Mutating a nanobody against ferrous iron transport protein A

The target is ferrous iron transport protein A from Eggerthellaceae.

Target sequence: MVLTTVQSGKDYIIHAVTGEGDTRLHLGSMGFVPGTKLSVVSRLGGNLIVSVKGSRVALDEKLAKCVMV

Starting nanobody, numbered sequentially along the chain: EVQLVESGGGLVKPGGSLRLSCAASGFTFSTYAMAWFRQAPGKEREFVSAINHVGRTYYADSVKGRFTISRDNAKNSLYLQMNSLRAEDTAVYYCAAARILGTSPSIPGLYEYWGQGTLVTVSS

All structures and binding effects described here are computed, not measured.

Round 1 mutates the binder's His53 to Arg in CDR2 and Arg99 to Ile in CDR3. The starting design cannot be placed reliably on the target, so the old contacts are unknown. The predicted verdict is beneficial, and this variant becomes the template, the design that further mutations build on. Arg53 hydrogen-bonds to target His26 and rests against it. Ile99 packs against target Met30 and Val57 and forms a backbone hydrogen bond with target Ala58. A hydrophobic side chain plausibly suits that nonpolar patch, though either mutation could be responsible.

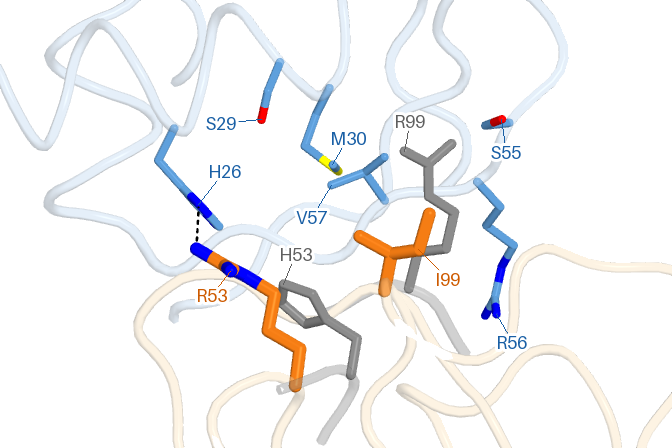
Arg99 to Ile and His53 to Arg near target His26, Met30 and Val57, with old side chains gray, new ones orange and target residues blue. In every panel, a dashed line is a polar contact in that particular model; the text follows the consensus of the predictions, so the two can differ.

Round 2 changes Gly109 to Tyr and Leu110 to Asp in CDR3. Gly109 grazes target Leu44, while Leu110 lies against target Leu44, Asn47 and Ala58. With these mutations, the modelled interaction is severely undermined. No reliable complex emerges, perhaps because aspartate brings a charge to a largely nonpolar surface, or because tyrosine needs more room than glycine.

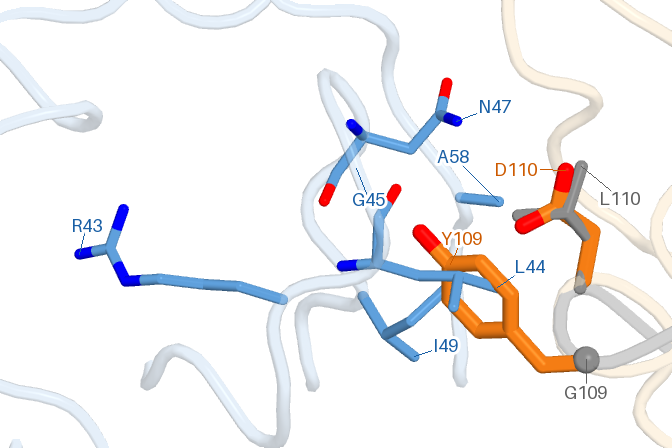
Leu110 to Asp and Gly109 to Tyr, overlaid on the template's pose near target Leu44, Asn47 and Ala58.

Round 3 changes Thr103 to Ser and Pro108 to Glu, also in CDR3. Thr103 hydrogen-bonds to target Asn47 and packs against it and Asp60; Pro108 has no lasting contact. Binding is expected to increase, and both mutations enter the template. Ser103 keeps the Asn47 bond and adds one to the backbone of target Asp60, although binder Leu110 loses its packing against target Leu44. Glu108 finds no steady partner. The smaller serine may position its hydroxyl better, but an effect of removing proline on loop shape is also possible.

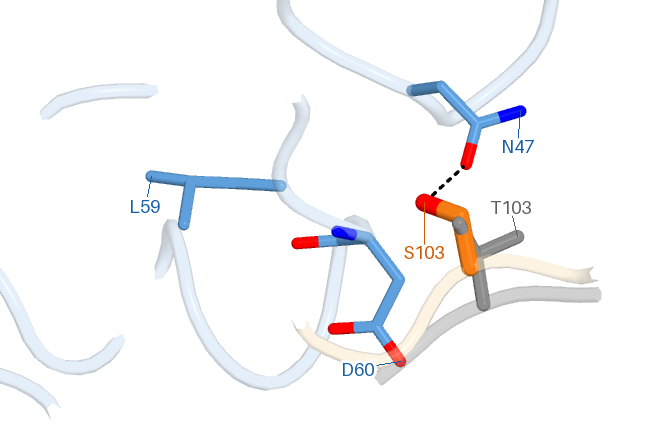
Thr103 to Ser beside target Asn47, Leu59 and Asp60.

Round 4 mutates Ala33 to Ser in CDR1 and Val54 to Leu in CDR2. Neither old residue touches the target consistently. The computed effect is favorable for binding, and both are carried forward. The new residues make no steady contact either, so the contacts do not explain the gain.

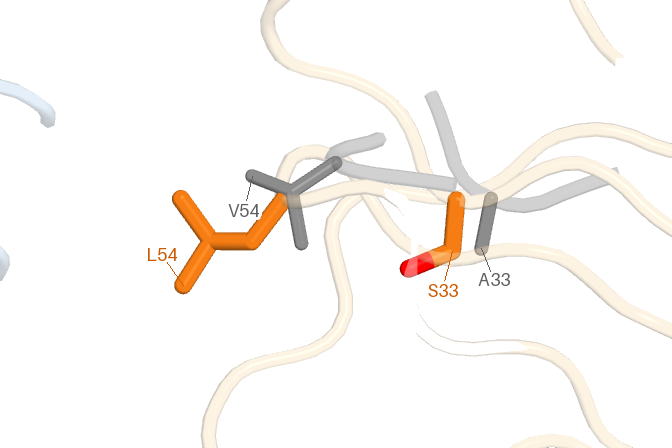
Ala33 to Ser and Val54 to Leu, with no target residue near enough to draw.

Round 5 changes Ser103 to Asp and Leu110 to Ile. Ser103 bonds to target Asn47 and Asp60, while Leu110 packs against target Asn47 and Ala58 and bonds through its backbone to Arg56. Swapped into the template, the pair impairs predicted binding. Asp103 makes only a bond from its backbone to target Asp60. Ile110 keeps its backbone bond but shifts its packing to target Ile49. Losing the serine hydroxyl or the leucine's shape could account for the decline.

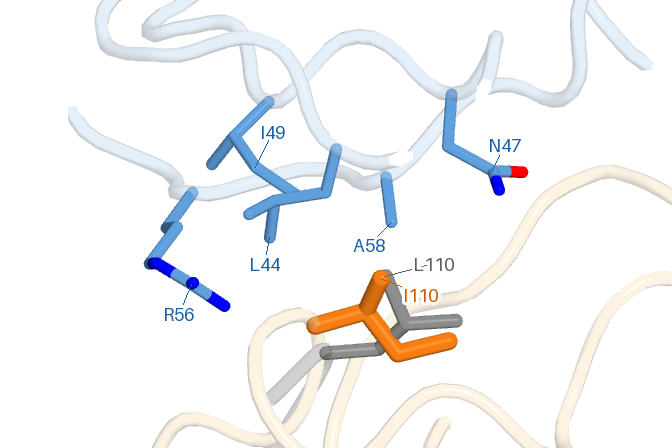
Leu110 to Ile among target Asn47, Ile49, Arg56 and Ala58.

Round 6 changes Gly102 to Arg and Tyr111 to Trp in CDR3. Gly102 lightly touches target Asp60 and Leu63, and Tyr111 brushes target Arg56. The predicted verdict is a large loss. The binder no longer settles into a dependable position. Both mutations add bulk, which may disturb the shape of the loop.

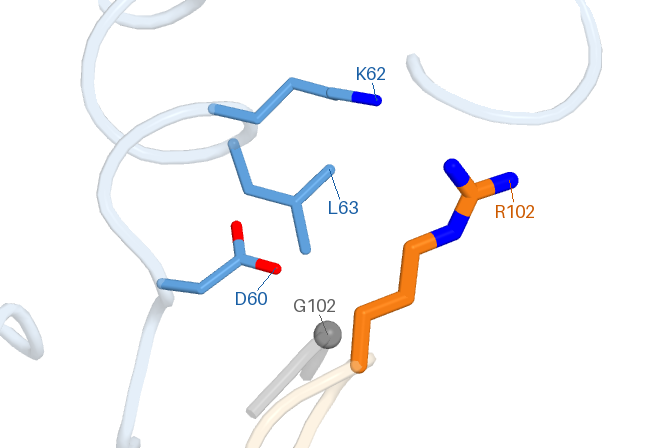
Gly102 to Arg near target Asp60, Lys62 and Leu63.

Round 7 mutates Thr31 to Asp in CDR1 and Glu112 to Gln in CDR3. The old residues rest against target Met30 and Arg56, respectively. The variant is predicted to be strongly detrimental. Asp31 hardly reaches Met30, while Gln112 still lies against Arg56. A carboxylate may be a poor neighbor for methionine, and glutamine gives up a negative charge beside the target's arginine.

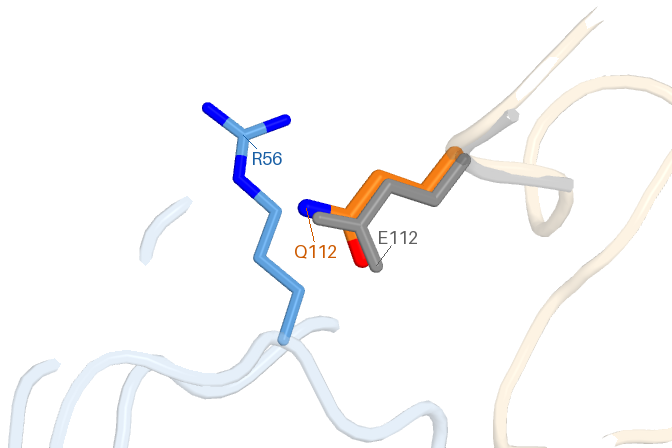
Glu112 to Gln beside target Arg56.

Round 8 changes Gly102 to Asp and Gly109 to Pro. The first glycine skims target Asp60 and Leu63, the second target Leu44 and Arg56. Owing to this pair, the modelled interaction is greatly weakened. No trustworthy pose remains to inspect. Asp102 might repel target Asp60, and proline might forbid a backbone conformation that glycine allows.

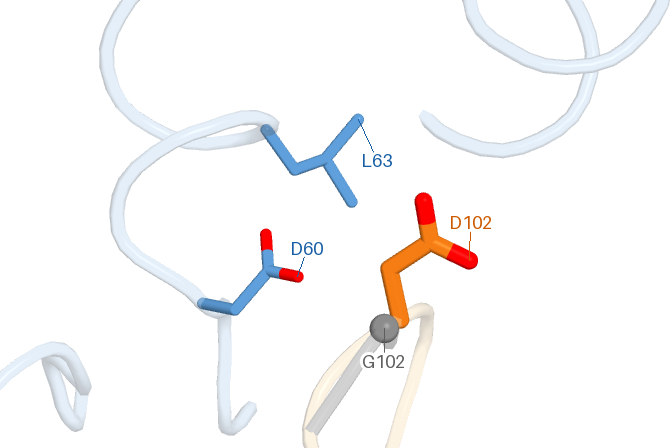
Gly102 to Asp near target Asp60 and Leu63.

Round 9 combines Ile99 to Leu with Glu112 to Gln. Ile99 contacts target Met30, Val57 and the Ala58 backbone, and Glu112 contacts target Arg56. Binding is expected to fall far below the template's. Yet Leu99 keeps the same partners, Gln112 adds a hydrogen bond to the Arg56 backbone, and binder Leu110 gains packing against target Ile49. These contacts do not explain the drop, although sharing Gln112 with round 7 casts suspicion on that mutation.

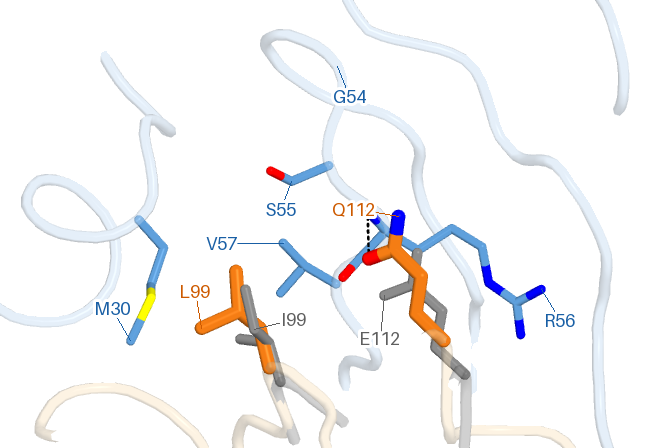
Ile99 to Leu and Glu112 to Gln with target Met30, Arg56 and Val57.

Round 10 changes Ser103 to Arg and Glu112 to Arg, replacing the serine bonded to target Asn47 and Asp60 and the glutamate beside target Arg56. The computed effect is highly unfavorable. Arg103 has only a backbone bond to Asp60, and Arg112 sits against Arg56, where like charges probably repel. New packing of binder Ile100 against target Ala58, and binder Ile107 against target Gly45, apparently cannot compensate.

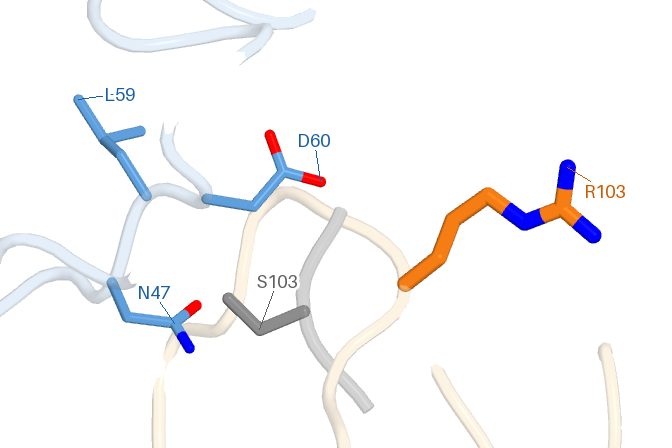
Ser103 to Arg near target Asn47, Leu59 and Asp60.

Round 11 pairs Ser103 to Asp with Gly109 to Val. In the template, Ser103 bonds to target Asn47 and Asp60, and Gly109 just reaches target Leu44 and Arg56. Introducing the pair sharply impairs predicted binding. Val109 packs against Leu44 and bonds through its backbone to Arg56, but Asp103 loses the serine's bonds and only grazes Asp60. Repulsion between the two aspartates is a plausible contributor.

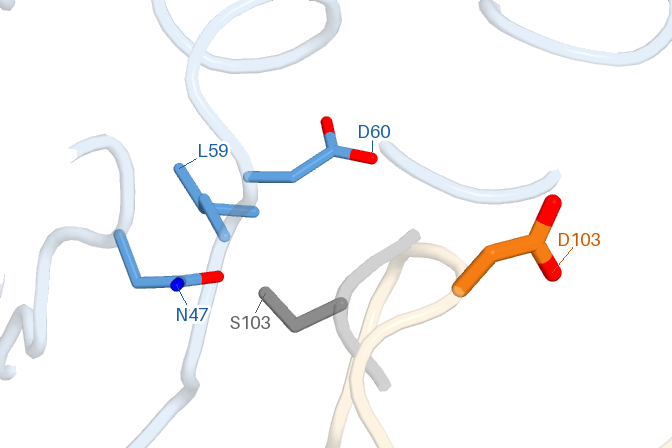
Ser103 to Asp with target Asn47, Leu59 and Asp60.

Round 12 changes Ile99 to Val and Gly102 to Thr. Ile99 meets target Met30, Val57 and Ala58, while Gly102 lies at the edge of target Asp60 and Leu63. The prediction is a heavy loss. Val99 retains its partners, and Thr102 hydrogen-bonds to Asp60 and packs against it and Leu63. Binder Leu101 and Ser103 also gain contacts, but Leu101 loses its backbone pairing with target Asp60. A side chain at 102 may win local contacts at the cost of backbone alignment.

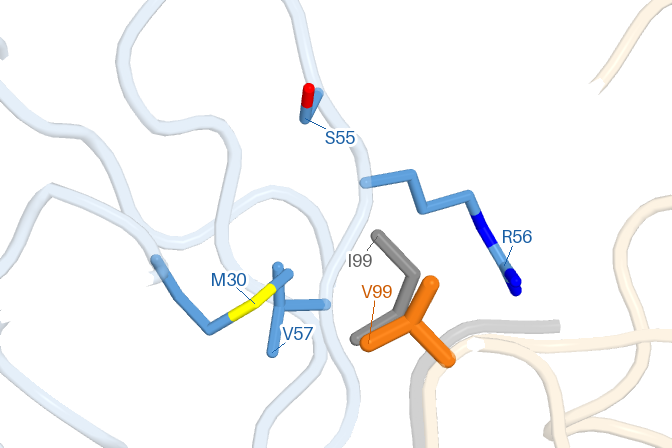
Ile99 to Val near target Met30 and Val57.

Round 13 mutates Ile107 to Thr and Glu112 to Val, both in CDR3. Ile107 brushes target Leu44 and Asn47, and Glu112 rests against target Arg56. The computed verdict is strongly detrimental. Thr107 now packs against Leu44, and Val112 still meets Arg56. The packing offers no explanation, but the lost negative charge at 112 may again matter.

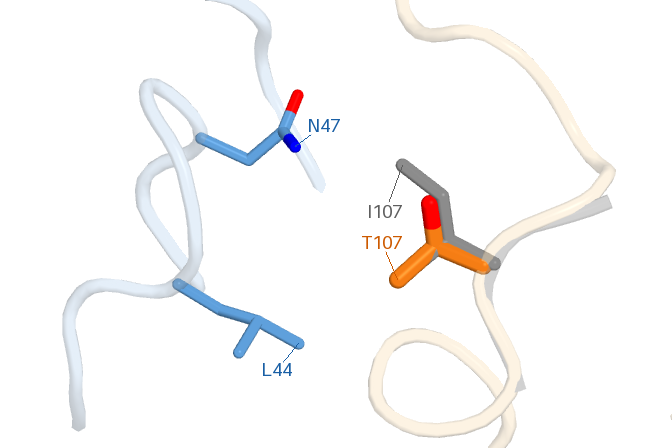
Ile107 to Thr beside target Leu44 and Asn47.

Round 14 changes Ser103 to Asp and Gly109 to Glu, replacing the serine that bonds to target Asn47 and Asp60 and the glycine that skims target Leu44 and Arg56. As a result, the modelled interaction is undermined. Asp103 scarcely contacts Asp60, while Glu109 packs against Leu44 and makes a backbone bond to Arg56. Binder Ile100 also reaches target Ala58. The decline is milder than in round 11, so alongside Asp103, glutamate seems better tolerated at 109 than valine.

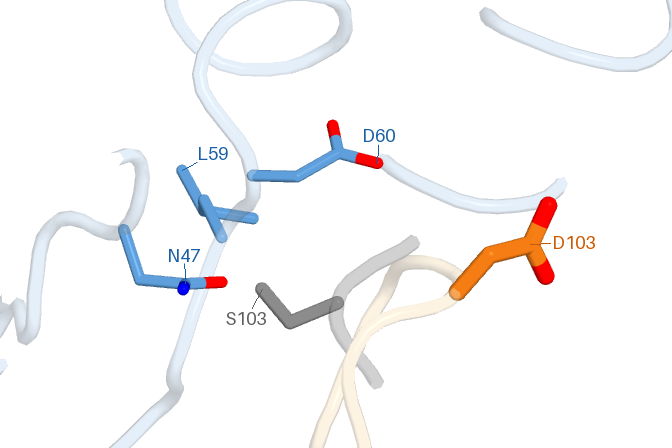
Ser103 to Asp beside target Asn47, Leu59 and Asp60.

Round 15 changes Ile100 to Trp and Leu110 to Tyr in CDR3. Ile100 grazes target Ala58, and Leu110 contacts target Asn47, Ala58 and Arg56. Binding is expected to stay about level, and the template is retained. Trp100 packs against Ala58, while Tyr110 keeps leucine's contacts, reaches target Leu44 and hydrogen-bonds to target Asp60. Binder Ser104 and the Ser103 backbone also bond to Asp60. However, Ser103 loses its earlier bonds and binder Ile99 leaves target Met30, so gains and losses may cancel.

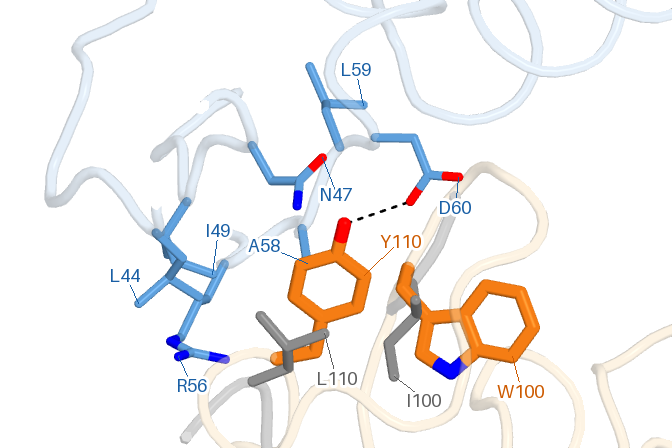
Leu110 to Tyr and Ile100 to Trp among target Leu44, Asn47, Ala58 and Asp60.

Round 16 mutates Thr31 to Asn and Arg53 to Asp. Thr31 lies against target Met30, and Arg53 both packs against and hydrogen-bonds to target His26. The predicted effect is favorable, and both mutations join the template. Asn31 keeps the Met30 contact, Asp53 bonds to His26, and binder Leu54 now packs against that histidine. The shorter aspartate may be a better partner for the ring while leaving room for leucine, though its contribution cannot be separated from that of Asn31.

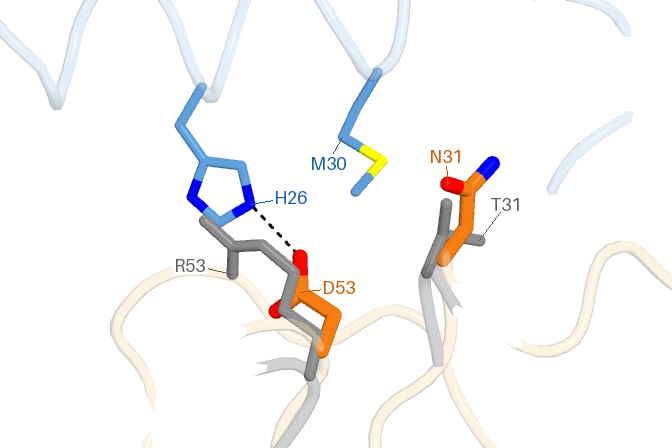
Arg53 to Asp and Thr31 to Asn with target His26 and Met30.

Round 17 changes Ile99 to Arg and Glu112 to Asp. Ile99 covers target Met30 and Val57 and pairs with the Ala58 backbone; Glu112 lies along target Arg56. Placed in the template, these mutations greatly impair predicted binding. Arg99 keeps the Val57 and Ala58 contacts and bonds to target Ser55 and the Met30 backbone, while Asp112 forms a salt bridge with Arg56. But neither Arg99 nor binder Asn31 packs against Met30, and binder Leu110 loses its bond to Arg56. The new polar contacts probably cannot repay those losses.

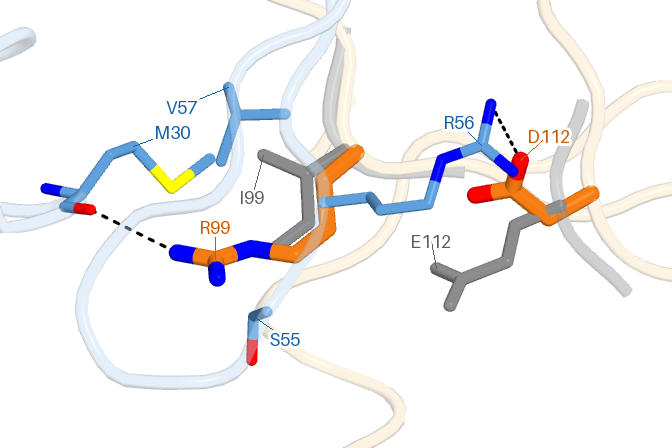
Ile99 to Arg and Glu112 to Asp near target Met30, Ser55, Arg56 and Val57.

Round 18 changes Leu101 to Ile and Glu112 to Trp in CDR3. Leu101 nestles among target His26, Met30, Val57 and Leu59, its backbone paired with target Ala58 and Asp60, and Glu112 touches target Arg56. The computed verdict is a large loss. Ile101 keeps the backbone pairing but trades His26 for target Leu27 and Leu63. Trp112 packs against Arg56, while binder Leu110 loses its bond to that residue. Either isoleucine's different branching or tryptophan's bulk may shift the loop.

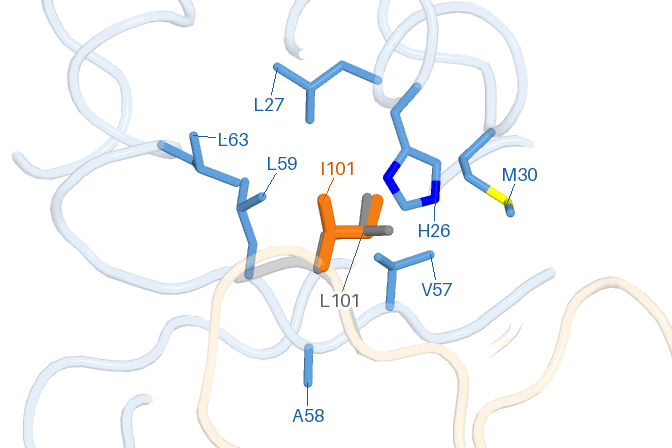
Leu101 to Ile among target His26, Leu27, Met30, Val57, Leu59 and Leu63.

The best design overall is the template from round 16, which has a confidently modelled interface and is predicted to bind far better than the start. It carries Thr31 to Asn, Ala33 to Ser, His53 to Asp, Val54 to Leu, Arg99 to Ile, Thr103 to Ser and Pro108 to Glu.

Final sequence: EVQLVESGGGLVKPGGSLRLSCAASGFTFSNYSMAWFRQAPGKEREFVSAINDLGRTYYADSVKGRFTISRDNAKNSLYLQMNSLRAEDTAVYYCAAAIILGSSPSIEGLYEYWGQGTLVTVSS

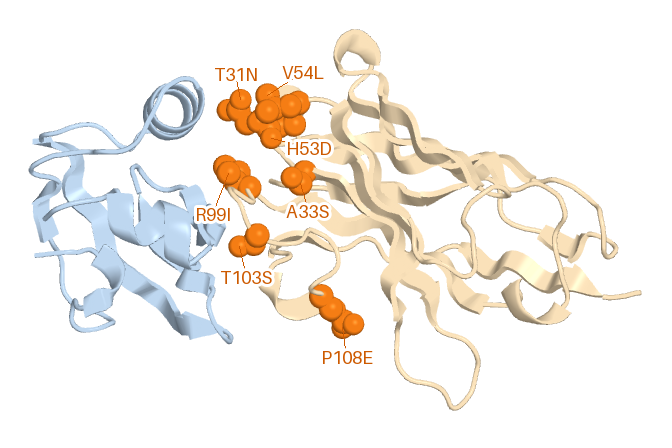
The whole final complex, with the target pale blue, the binder pale orange and side chains that differ from the start as orange spheres.

The predictions favor a binder whose CDR3 backbone pairs with the target strand at Ala58 and Asp60, with hydrophobic Ile99 and Leu101 covering the patch around target Met30 and Val57. Nearby, they favor a small hydroxyl side chain at binder position 103 for target Asn47 and the Asp60 backbone, leucine at 110 against target Asn47 and Ala58, and glutamate at 112 beside target Arg56. Tyrosine at 110 is tolerated together with Trp100. On the target helix, the preferred combination puts neutral Asn31 against target Met30, and Asp53 and Leu54 around target His26.

The predictions disfavor variants that replace binder Gly102 or Gly109, put a charge at 103, or exchange Ile99 or Leu101 even for similar residues. Every variant that replaces Glu112 fares far worse, including the one that keeps its charge. Because all mutations come in pairs, these preferences are inferences about individual positions. Overall, the predictions favor preserving the loop's backbone bonds and hydrophobic fit over simply adding contacts.